Mutations in a nanobody designed against a bacterial DUF3459 domain-containing protein

Target sequence: MYRLHQELIGLRRRHRWLHRARTEAVHVANEQLVYRSAGDGGRLLVALNLADAPARVPAPGAGELLAGAATVGGGSAQLPPHGWAVLAG

Starting nanobody (VHH) sequence: QVQLVESGGGSVQAGGSLRLSCAASGVTGEIIGMGWFRQAPGKQREFVAAIMVPYGIKYYADSVKGRFTITRDNAKNTMYLQMDSLKPEDTAVYYCNALIRDEYGEFSLYWGQGTQVTVSS

Backbone model:
């Protein structure tokens, strides 16, 4: 009993990422999703375009394209059809 | 622990071919996307090719379109980049990457260590 209590306290501390959830939705639409995730290495924007057509999505504070394919500028990102991108920021 | 390992780099004459591999291990979540970037000395890293894994949809930089082909073996979690009609301008370190979604919906980005491709004129 005492050990289990201590383990649950430790689990809550280890699962502070759920309490500290640094993932926030930036844009949620029927066919596009943008959210920001934070971690030890810095913040990331993850953008998904599920549509059969190119889409421009909000990407506030986005910098360098880290992975996937996108054109970034002016606080937005242009994604190809069924595209994905990870941006610094 | 997710790890990405590139292989298949080397030296080749202009007009030749190489095939790069990127093997993903330790994956417990869903691979959403995989791709290739390259970096030549003194230049910024540039996009080469990517795949949206659940749909099998592929994208290429204009500079490689028609010459490079990205494919994936789902059973092995391995992505390939077939590079044909190679040019000296393709000389770079090639990096693979993968966007993985865990069971809680959190995305993480992983990178390989890179593999050198050198194309001689």
């Amino acid at each position: 009993m005492y050990r289990l209590h201590q383990e649950l306290i430790g689990l809550r501390r280890r699962h502070r990422w759920l309490h500290r959830a640094r993932t926030e939705a930036v844009h949620v639409a029927n066919e596009q999703l943008v959210y920001r995730s934070a971690g030890d290495g810095g913040r990331l924007l993850v953008a998904l375009n599920l549509a059969d057509a190119p889409a421009r999505v909000p990407a506030p504070g986005a910098g360098e394209l880290l992975a996937g394919a996108a054109t970034v500028g002016g606080g937005s990102a242009q994604l190809p059809p069924h595209g994905w991108a990870v941006l610094a920021g | 622990q997710v790890q990405l390992v590139e292989s298949g780099g080397g030296s080749v004459q202009a007009g030749g071919s190489l095939r790069l591999s990127c093997a993903a291990s330790g994956v417990t979540g869903e691979i959403i996307g995989m791709g290739w970037f390259r970096q030549a000395p003194g230049k910024q890293r540039e996009f080469v090719a990517a795949i949206m894994v659940p749909y099998g949809i592929k994208y290429y930089a204009d500079s490689v379109k028609g010459r490079f082909t990205i494919t994936r073996d789902n059973a092995k979690n391995t992505m390939y980049l077939q590079m044909d009609s190679l040019k000296p301008e393709d000389t770079a370190v090639y990096y693979c990457n993968a966007l993985i979604r865990d069971e809680y919906g959190e995305f993480s980005l992983y990178w390989g260590q890179g593999t050198q491709v050198t194309v001689s004129s």

The target site includes helical residues (Leu4, Glu7, Leu8, Leu11), strand residues (Tyr35, Val46, Trp84, Val86) and loops, notably Glu64 to Gly68 and Pro80 to Gly83. Numbering is sequential along each chain and follows no antibody scheme. All structures and outcomes are computed, with nothing measured in a laboratory.

Each trial mutates the best design so far and is compared with it. The starting nanobody cannot be placed on the target with confidence.

Trial 1. With arginine in place of Gly33 and tyrosine in place of Gly35, both in CDR1, the binder is predicted to lose affinity. Each mutation adds a large side chain where there was none. Neither design docks reliably, so the loss cannot be traced to a contact or to either mutation.

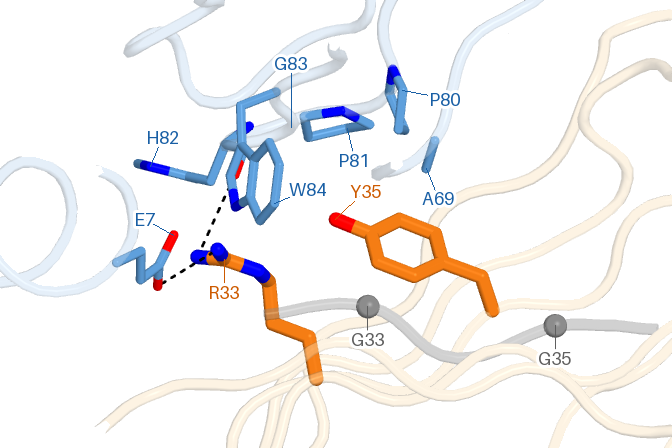
Binder Gly33 to arginine and Gly35 to tyrosine, with old side chains gray, new ones orange and target residues, including Glu7, His82 and Trp84, blue. These views use one predicted model apiece and draw its polar contacts as dashes; the description keeps to bonds found in a majority of the models.

Trial 2. Given methionine in place of Leu99 in CDR3, the binder is expected to bind the target less readily. A branched hydrophobic side chain becomes a longer, more flexible one. The binding position is uncertain before and after, leaving the cause open.

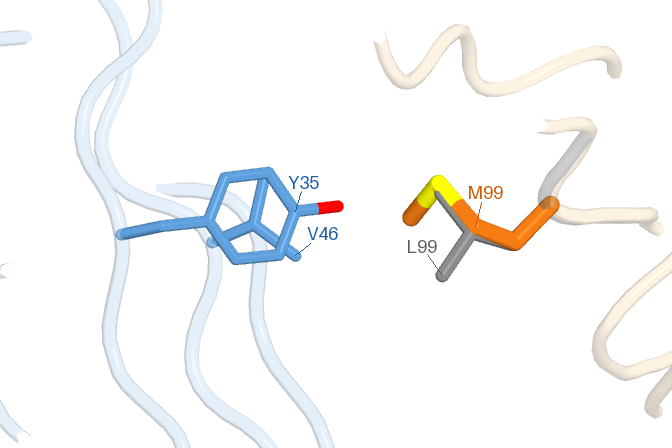
Binder Leu99 to methionine, with the old binder overlaid on the new pose, beside target Tyr35 and Val46.

Trial 3. The mutant with leucine in place of Tyr59 in CDR2 looks like a step backward in the prediction. Leucine remains hydrophobic but lacks the aromatic ring and hydroxyl group. No dependable model shows what either residue touches.

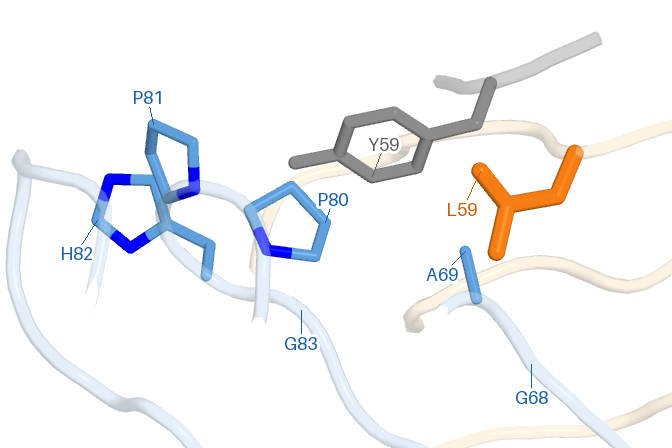
Binder Tyr59 to leucine, with target Gly68, Ala69 and Pro80 to Gly83.

Trial 4. With tyrosine in place of Ala50 in CDR2, the modelled interaction loses strength against the best design so far. The ring needs much more room than a methyl group, but the placement is too uncertain to establish a clash.

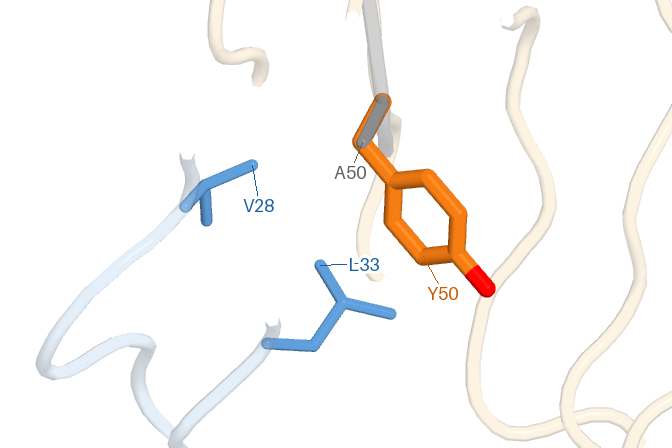
Binder Ala50 to tyrosine, with the old binder overlaid on the new pose, beside target Val28 and Leu33.

Trial 5. For methionine in place of Phe107 in CDR3, the predicted outcome is a loss of affinity. A flat, rigid ring gives way to a flexible chain. The complex remains poorly defined and offers no explanation.

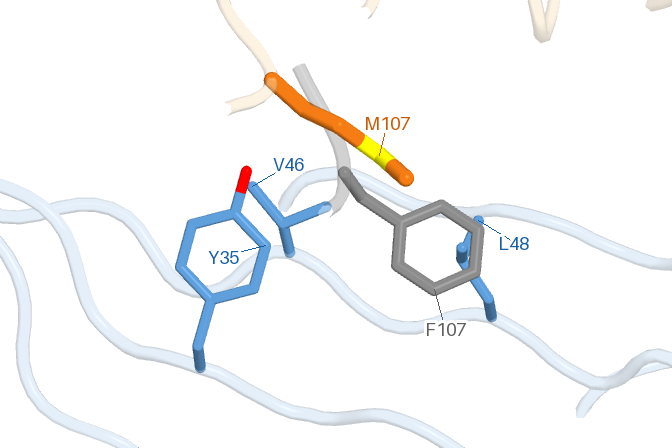
Binder Phe107 to methionine, with target Tyr35, Val46 and Leu48.

Trial 6. The variant with aspartate in place of Gly105 in CDR3 loses predicted affinity. Aspartate adds a negative charge and restricts the backbone more than glycine does. Without a settled pose, neither effect can be tied to the result.

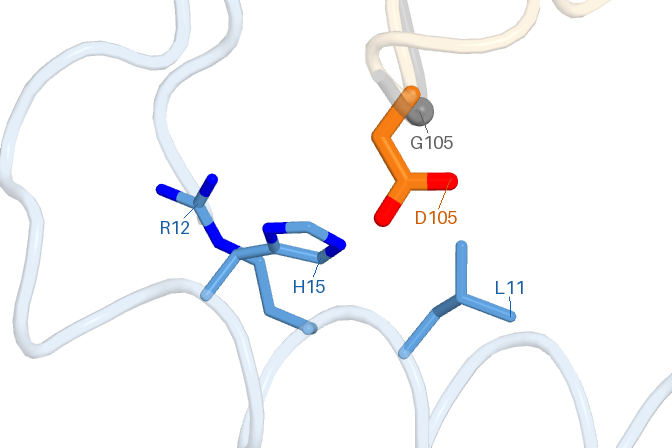
Binder Gly105 to aspartate, with the old binder overlaid on the new pose, beside target Leu11, Arg12 and His15.

Trial 7. Given valine in place of Phe107, the binder is predicted to bind less readily. Both methionine and valine fall short here, which may reflect a preference for a large ring, although no reliable contacts support this. The starting sequence remains the best design so far.

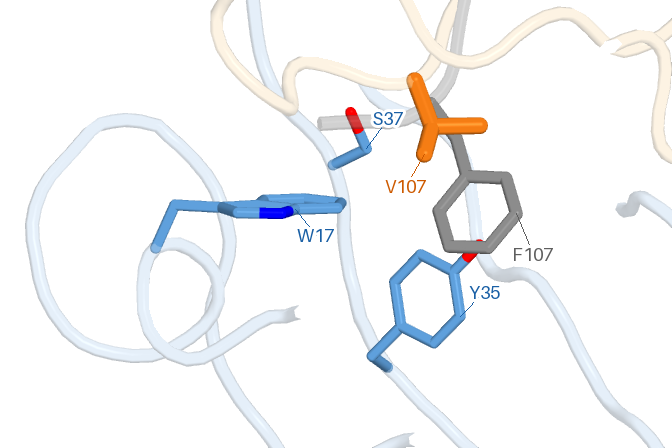
Binder Phe107 to valine, with the old binder overlaid on the new pose, beside target Trp17, Tyr35 and Ser37.

Trial 8. The mutant with glutamate in place of Met34 in CDR1 and leucine in place of Tyr55 in CDR2 looks like an improvement in the model. The previously unplaced binder now adopts a defined position. Leu55 rests against target Met1 and His82, while Glu34 only grazes target Trp84. A compact hydrophobic side chain plausibly suits the methionine and the histidine ring, but the two mutations are not tested separately. Both are carried forward.

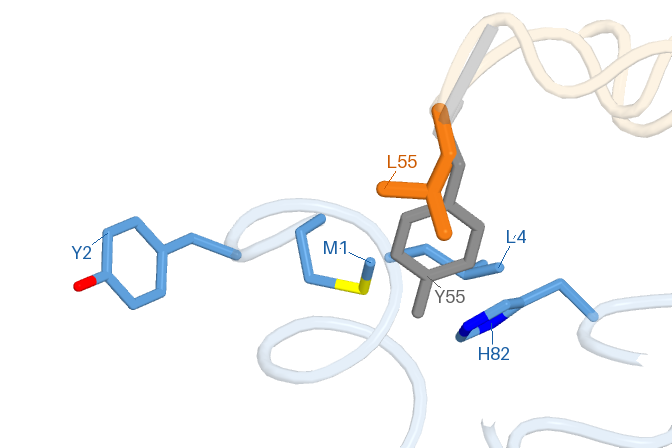
Binder Tyr55 to leucine, with the old binder overlaid on the new pose, beside target Met1, Tyr2, Leu4 and His82.

Trial 9. With valine in place of Ile57 in CDR2 and lysine in place of Asn97 in CDR3, the computed interaction loses much of its strength. Before mutation, Ile57 lies against target His82, and Asn97 lightly brushes target Leu66, Ala67 and Trp84. Afterward the binder has no reliable placement. Valine may be too short to cover the histidine, or lysine may bring a charge too near a nonpolar surface. Neither mutation is kept.

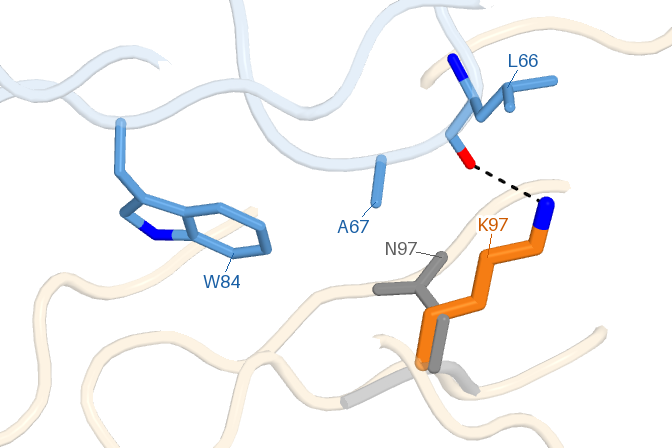
Binder Asn97 to lysine, with target Leu66, Ala67 and Trp84.

Trial 10. For lysine in place of Glu30 in CDR1 and aspartate in place of Leu55, the predicted outcome is a large loss of affinity. Binder Glu30 sits near the like charge of target Glu7, so lysine could in principle turn repulsion into attraction. Aspartate, however, puts a charge where leucine meets target Met1 and His82. The defined pose disappears and the pair is discarded. Loss of the hydrophobic contact is a plausible cause, though a cost from lysine cannot be excluded.

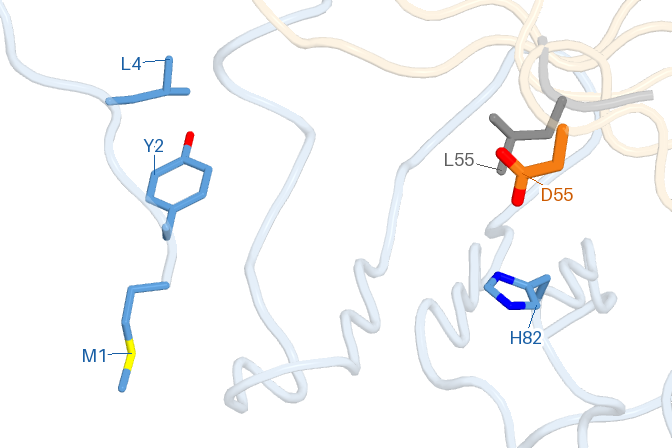
Binder Leu55 to aspartate, with target Met1, Tyr2, Leu4 and His82.

Trial 11. The variant with leucine in place of Arg101 in CDR3 gains predicted affinity. Arginine forms a salt bridge with target Glu7, whereas leucine settles against target Leu11. An exposed ion pair competes with water and often contributes little, so covering the nonpolar part of this helix appears to be worth more. Leu101 joins Glu34 and Leu55 in the best design so far.

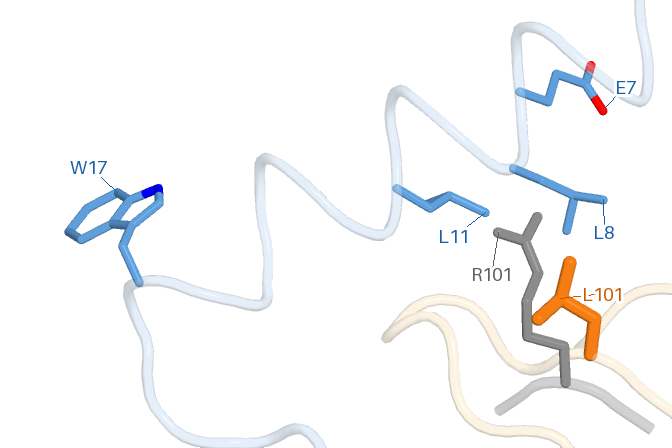
Binder Arg101 to leucine, with target Glu7, Leu8, Leu11 and Trp17.

Trial 12. Given lysine in place of Leu101 and leucine in place of Phe107, the binder is expected to bind far less readily. In the parent, Leu101 contacts target Leu11, while Phe107 lies against target Tyr35 and Val46 and makes a backbone hydrogen bond to target Ser37. The variant cannot be docked with confidence and is dropped. Lysine reverses the hydrophobic gain at 101, and leucine removes the ring at 107. The earlier single mutations at both positions suggest that each could contribute.

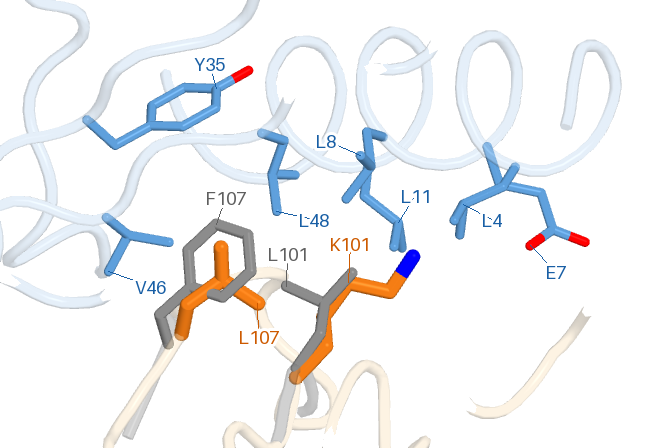
Binder Leu101 to lysine and Phe107 to leucine, overlaid on the earlier design's pose, with target residues including Glu7, Leu11, Tyr35 and Val46.

Trial 13. The mutant with asparagine in place of Met52 in CDR2 looks like an improvement in the prediction. Methionine leans on target Trp84, while asparagine hydrogen-bonds to the backbone of target His82. Binder Tyr59 also gains contact with target Gly83. A short polar side chain with a well-placed partner may seat CDR2 more closely on this loop. Asn52 is carried forward.

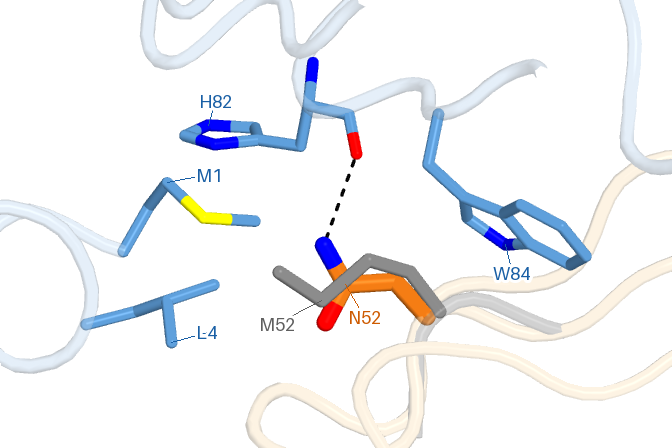
Binder Met52 to asparagine, with target Met1, Leu4, His82 and Trp84.

Trial 14. With leucine in place of Gly33 and arginine in place of Glu34, the modelled interaction is far weaker than that of the best design so far. Both original residues only skim target Trp84, yet the variant loses its defined placement. Added bulk could crowd the tryptophan, or the charge reversal could disturb CDR1. Such slight contacts do not settle the question, and both mutations are discarded.

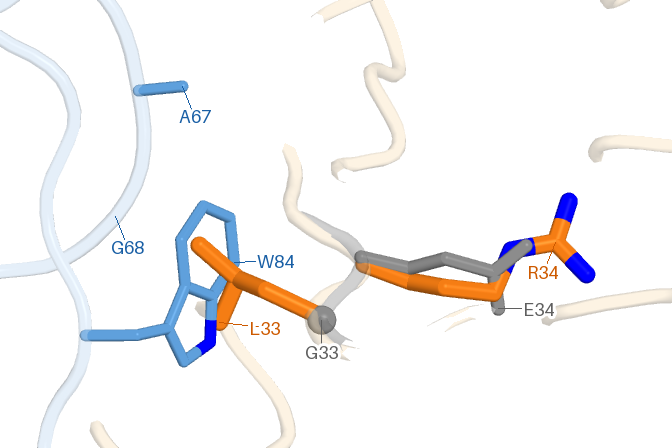
Binder Gly33 to leucine and Glu34 to arginine, overlaid on the earlier design's pose, with target Ala67, Gly68 and Trp84.

Trial 15. For phenylalanine in place of Tyr59 and tyrosine in place of Phe107, the predicted outcome is a large loss of affinity. Tyr59 rests on target Pro80 and Gly83 and hydrogen-bonds to the backbone of target Pro81, His82 and Gly83. Phe59 still lies along this loop and reaches target Ala69, but the hydrogen bonds are gone. Tyr107 keeps the contacts with target Tyr35 and Val46 and adds target Leu48, while binder Glu106 loses contact with target Arg22. The missing hydroxyl at 59 is a likely cause, although the added hydroxyl among nonpolar residues at 107 may also be costly. Neither change is kept.

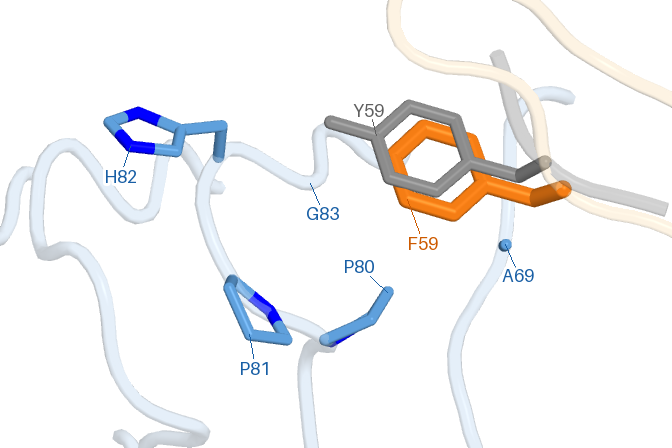
Binder Tyr59 to phenylalanine, with target Ala69 and Pro80 to Gly83.

Trial 16. The variant with proline in place of Lys58 in CDR2 keeps about the same predicted affinity. Neither residue makes a persistent contact with the target, which probably explains the tolerance. Binder Phe107 picks up a contact with target Leu8 without evident benefit. The best design so far retains Lys58.

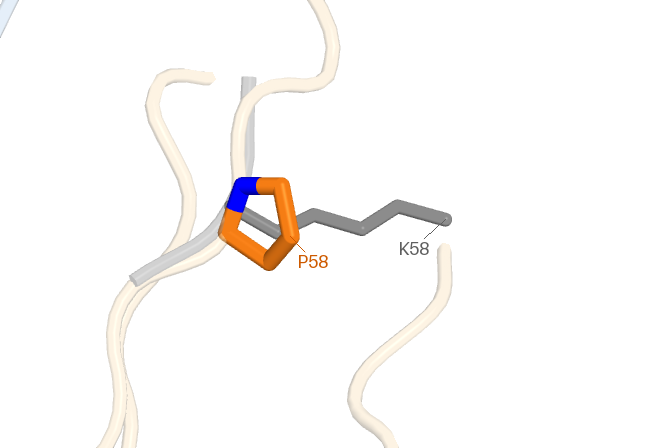
Binder Lys58 to proline, with no target residue close enough to be drawn.

Trial 17. Given arginine in place of Tyr59, the binder is predicted to bind less readily. Arginine still touches target Pro80 but loses the contact with target Gly83 and the hydrogen bonds to the loop backbone. New contacts of binder Phe107 with target Leu8 and binder Leu109 with target Leu66 do not compensate. Together with the leucine and phenylalanine variants, this suggests that the position needs both a ring and a hydroxyl. Tyr59 stays.

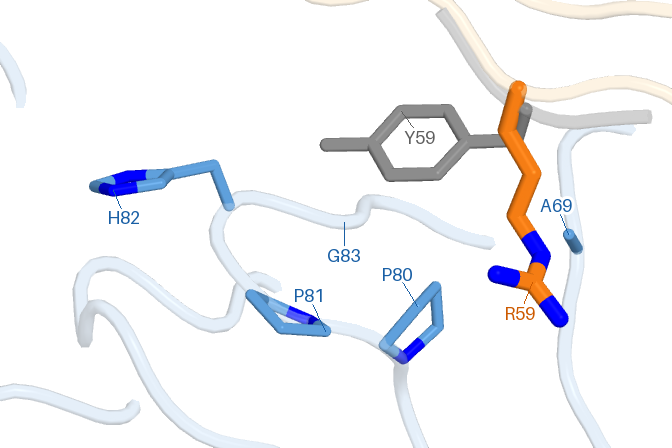
Binder Tyr59 to arginine, with target Ala69 and Pro80 to Gly83.

Trial 18. The mutant with alanine in place of Gly33 looks like a large step backward in the model. Glycine makes only a glancing contact with target Trp84, yet one added methyl group leaves the binder without a dependable pose. There may be no room for a side chain, or CDR1 may need a backbone conformation that favors glycine. Either reading fits the arginine and leucine variants. Gly33 stays.

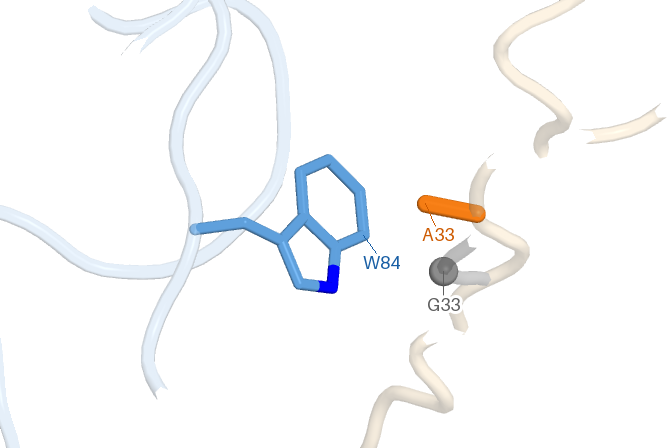
Binder Gly33 to alanine, with target Trp84.

The best design overall is that of trial 13, carrying Glu34, Asn52, Leu55 and Leu101. Its predicted binding is far better than that of the starting nanobody, although the modelled interface is only moderately confident.

Final sequence: QVQLVESGGGSVQAGGSLRLSCAASGVTGEIIGEGWFRQAPGKQREFVAAINVPLGIKYYADSVKGRFTITRDNAKNTMYLQMDSLKPEDTAVYYCNALILDEYGEFSLYWGQGTQVTVSS

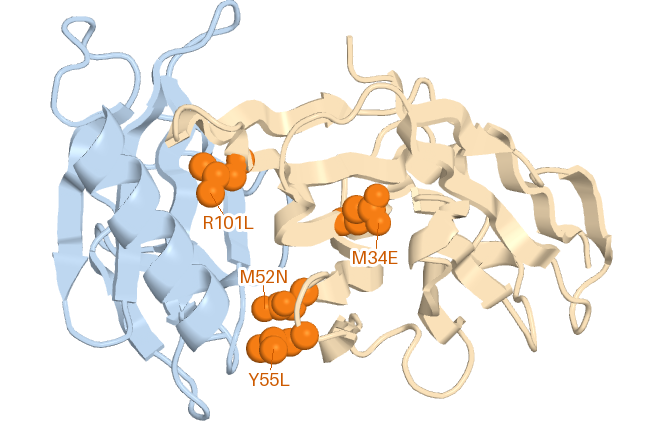
The final complex, with the target pale blue, the binder pale orange and side chains that differ from the start as orange spheres.

Against this target, the predictions favor hydrophobic coverage of the helix and strands. In CDR3, leucine at 101 covers target Leu8 and Leu11, and phenylalanine at 107 meets target Tyr35 and Val46. Binder Leu99 lies against target Val46, Trp84 and Val86, and binder Leu109 against target Ala67 and Val86. The framework also contributes in the model, though it is untested: binder Phe37, Phe47 and Trp111 cover target Leu65 to Ala69, and binder Arg45 forms a salt bridge with target Glu64.

At the target loop from Pro80 to Gly83, the predictions favor side chains that hydrogen-bond to the backbone, namely asparagine at binder position 52 and tyrosine at 59. Beside them, binder Leu55 and Ile57 provide nonpolar contact with target His82, although each is tested only in paired mutations.

The predictions argue against a side chain at binder position 33, a positive charge at 101, loss of the ring at 107 and replacement of Tyr59. On weaker evidence, they also disfavor bulk at 50 and charge at 55 or 97.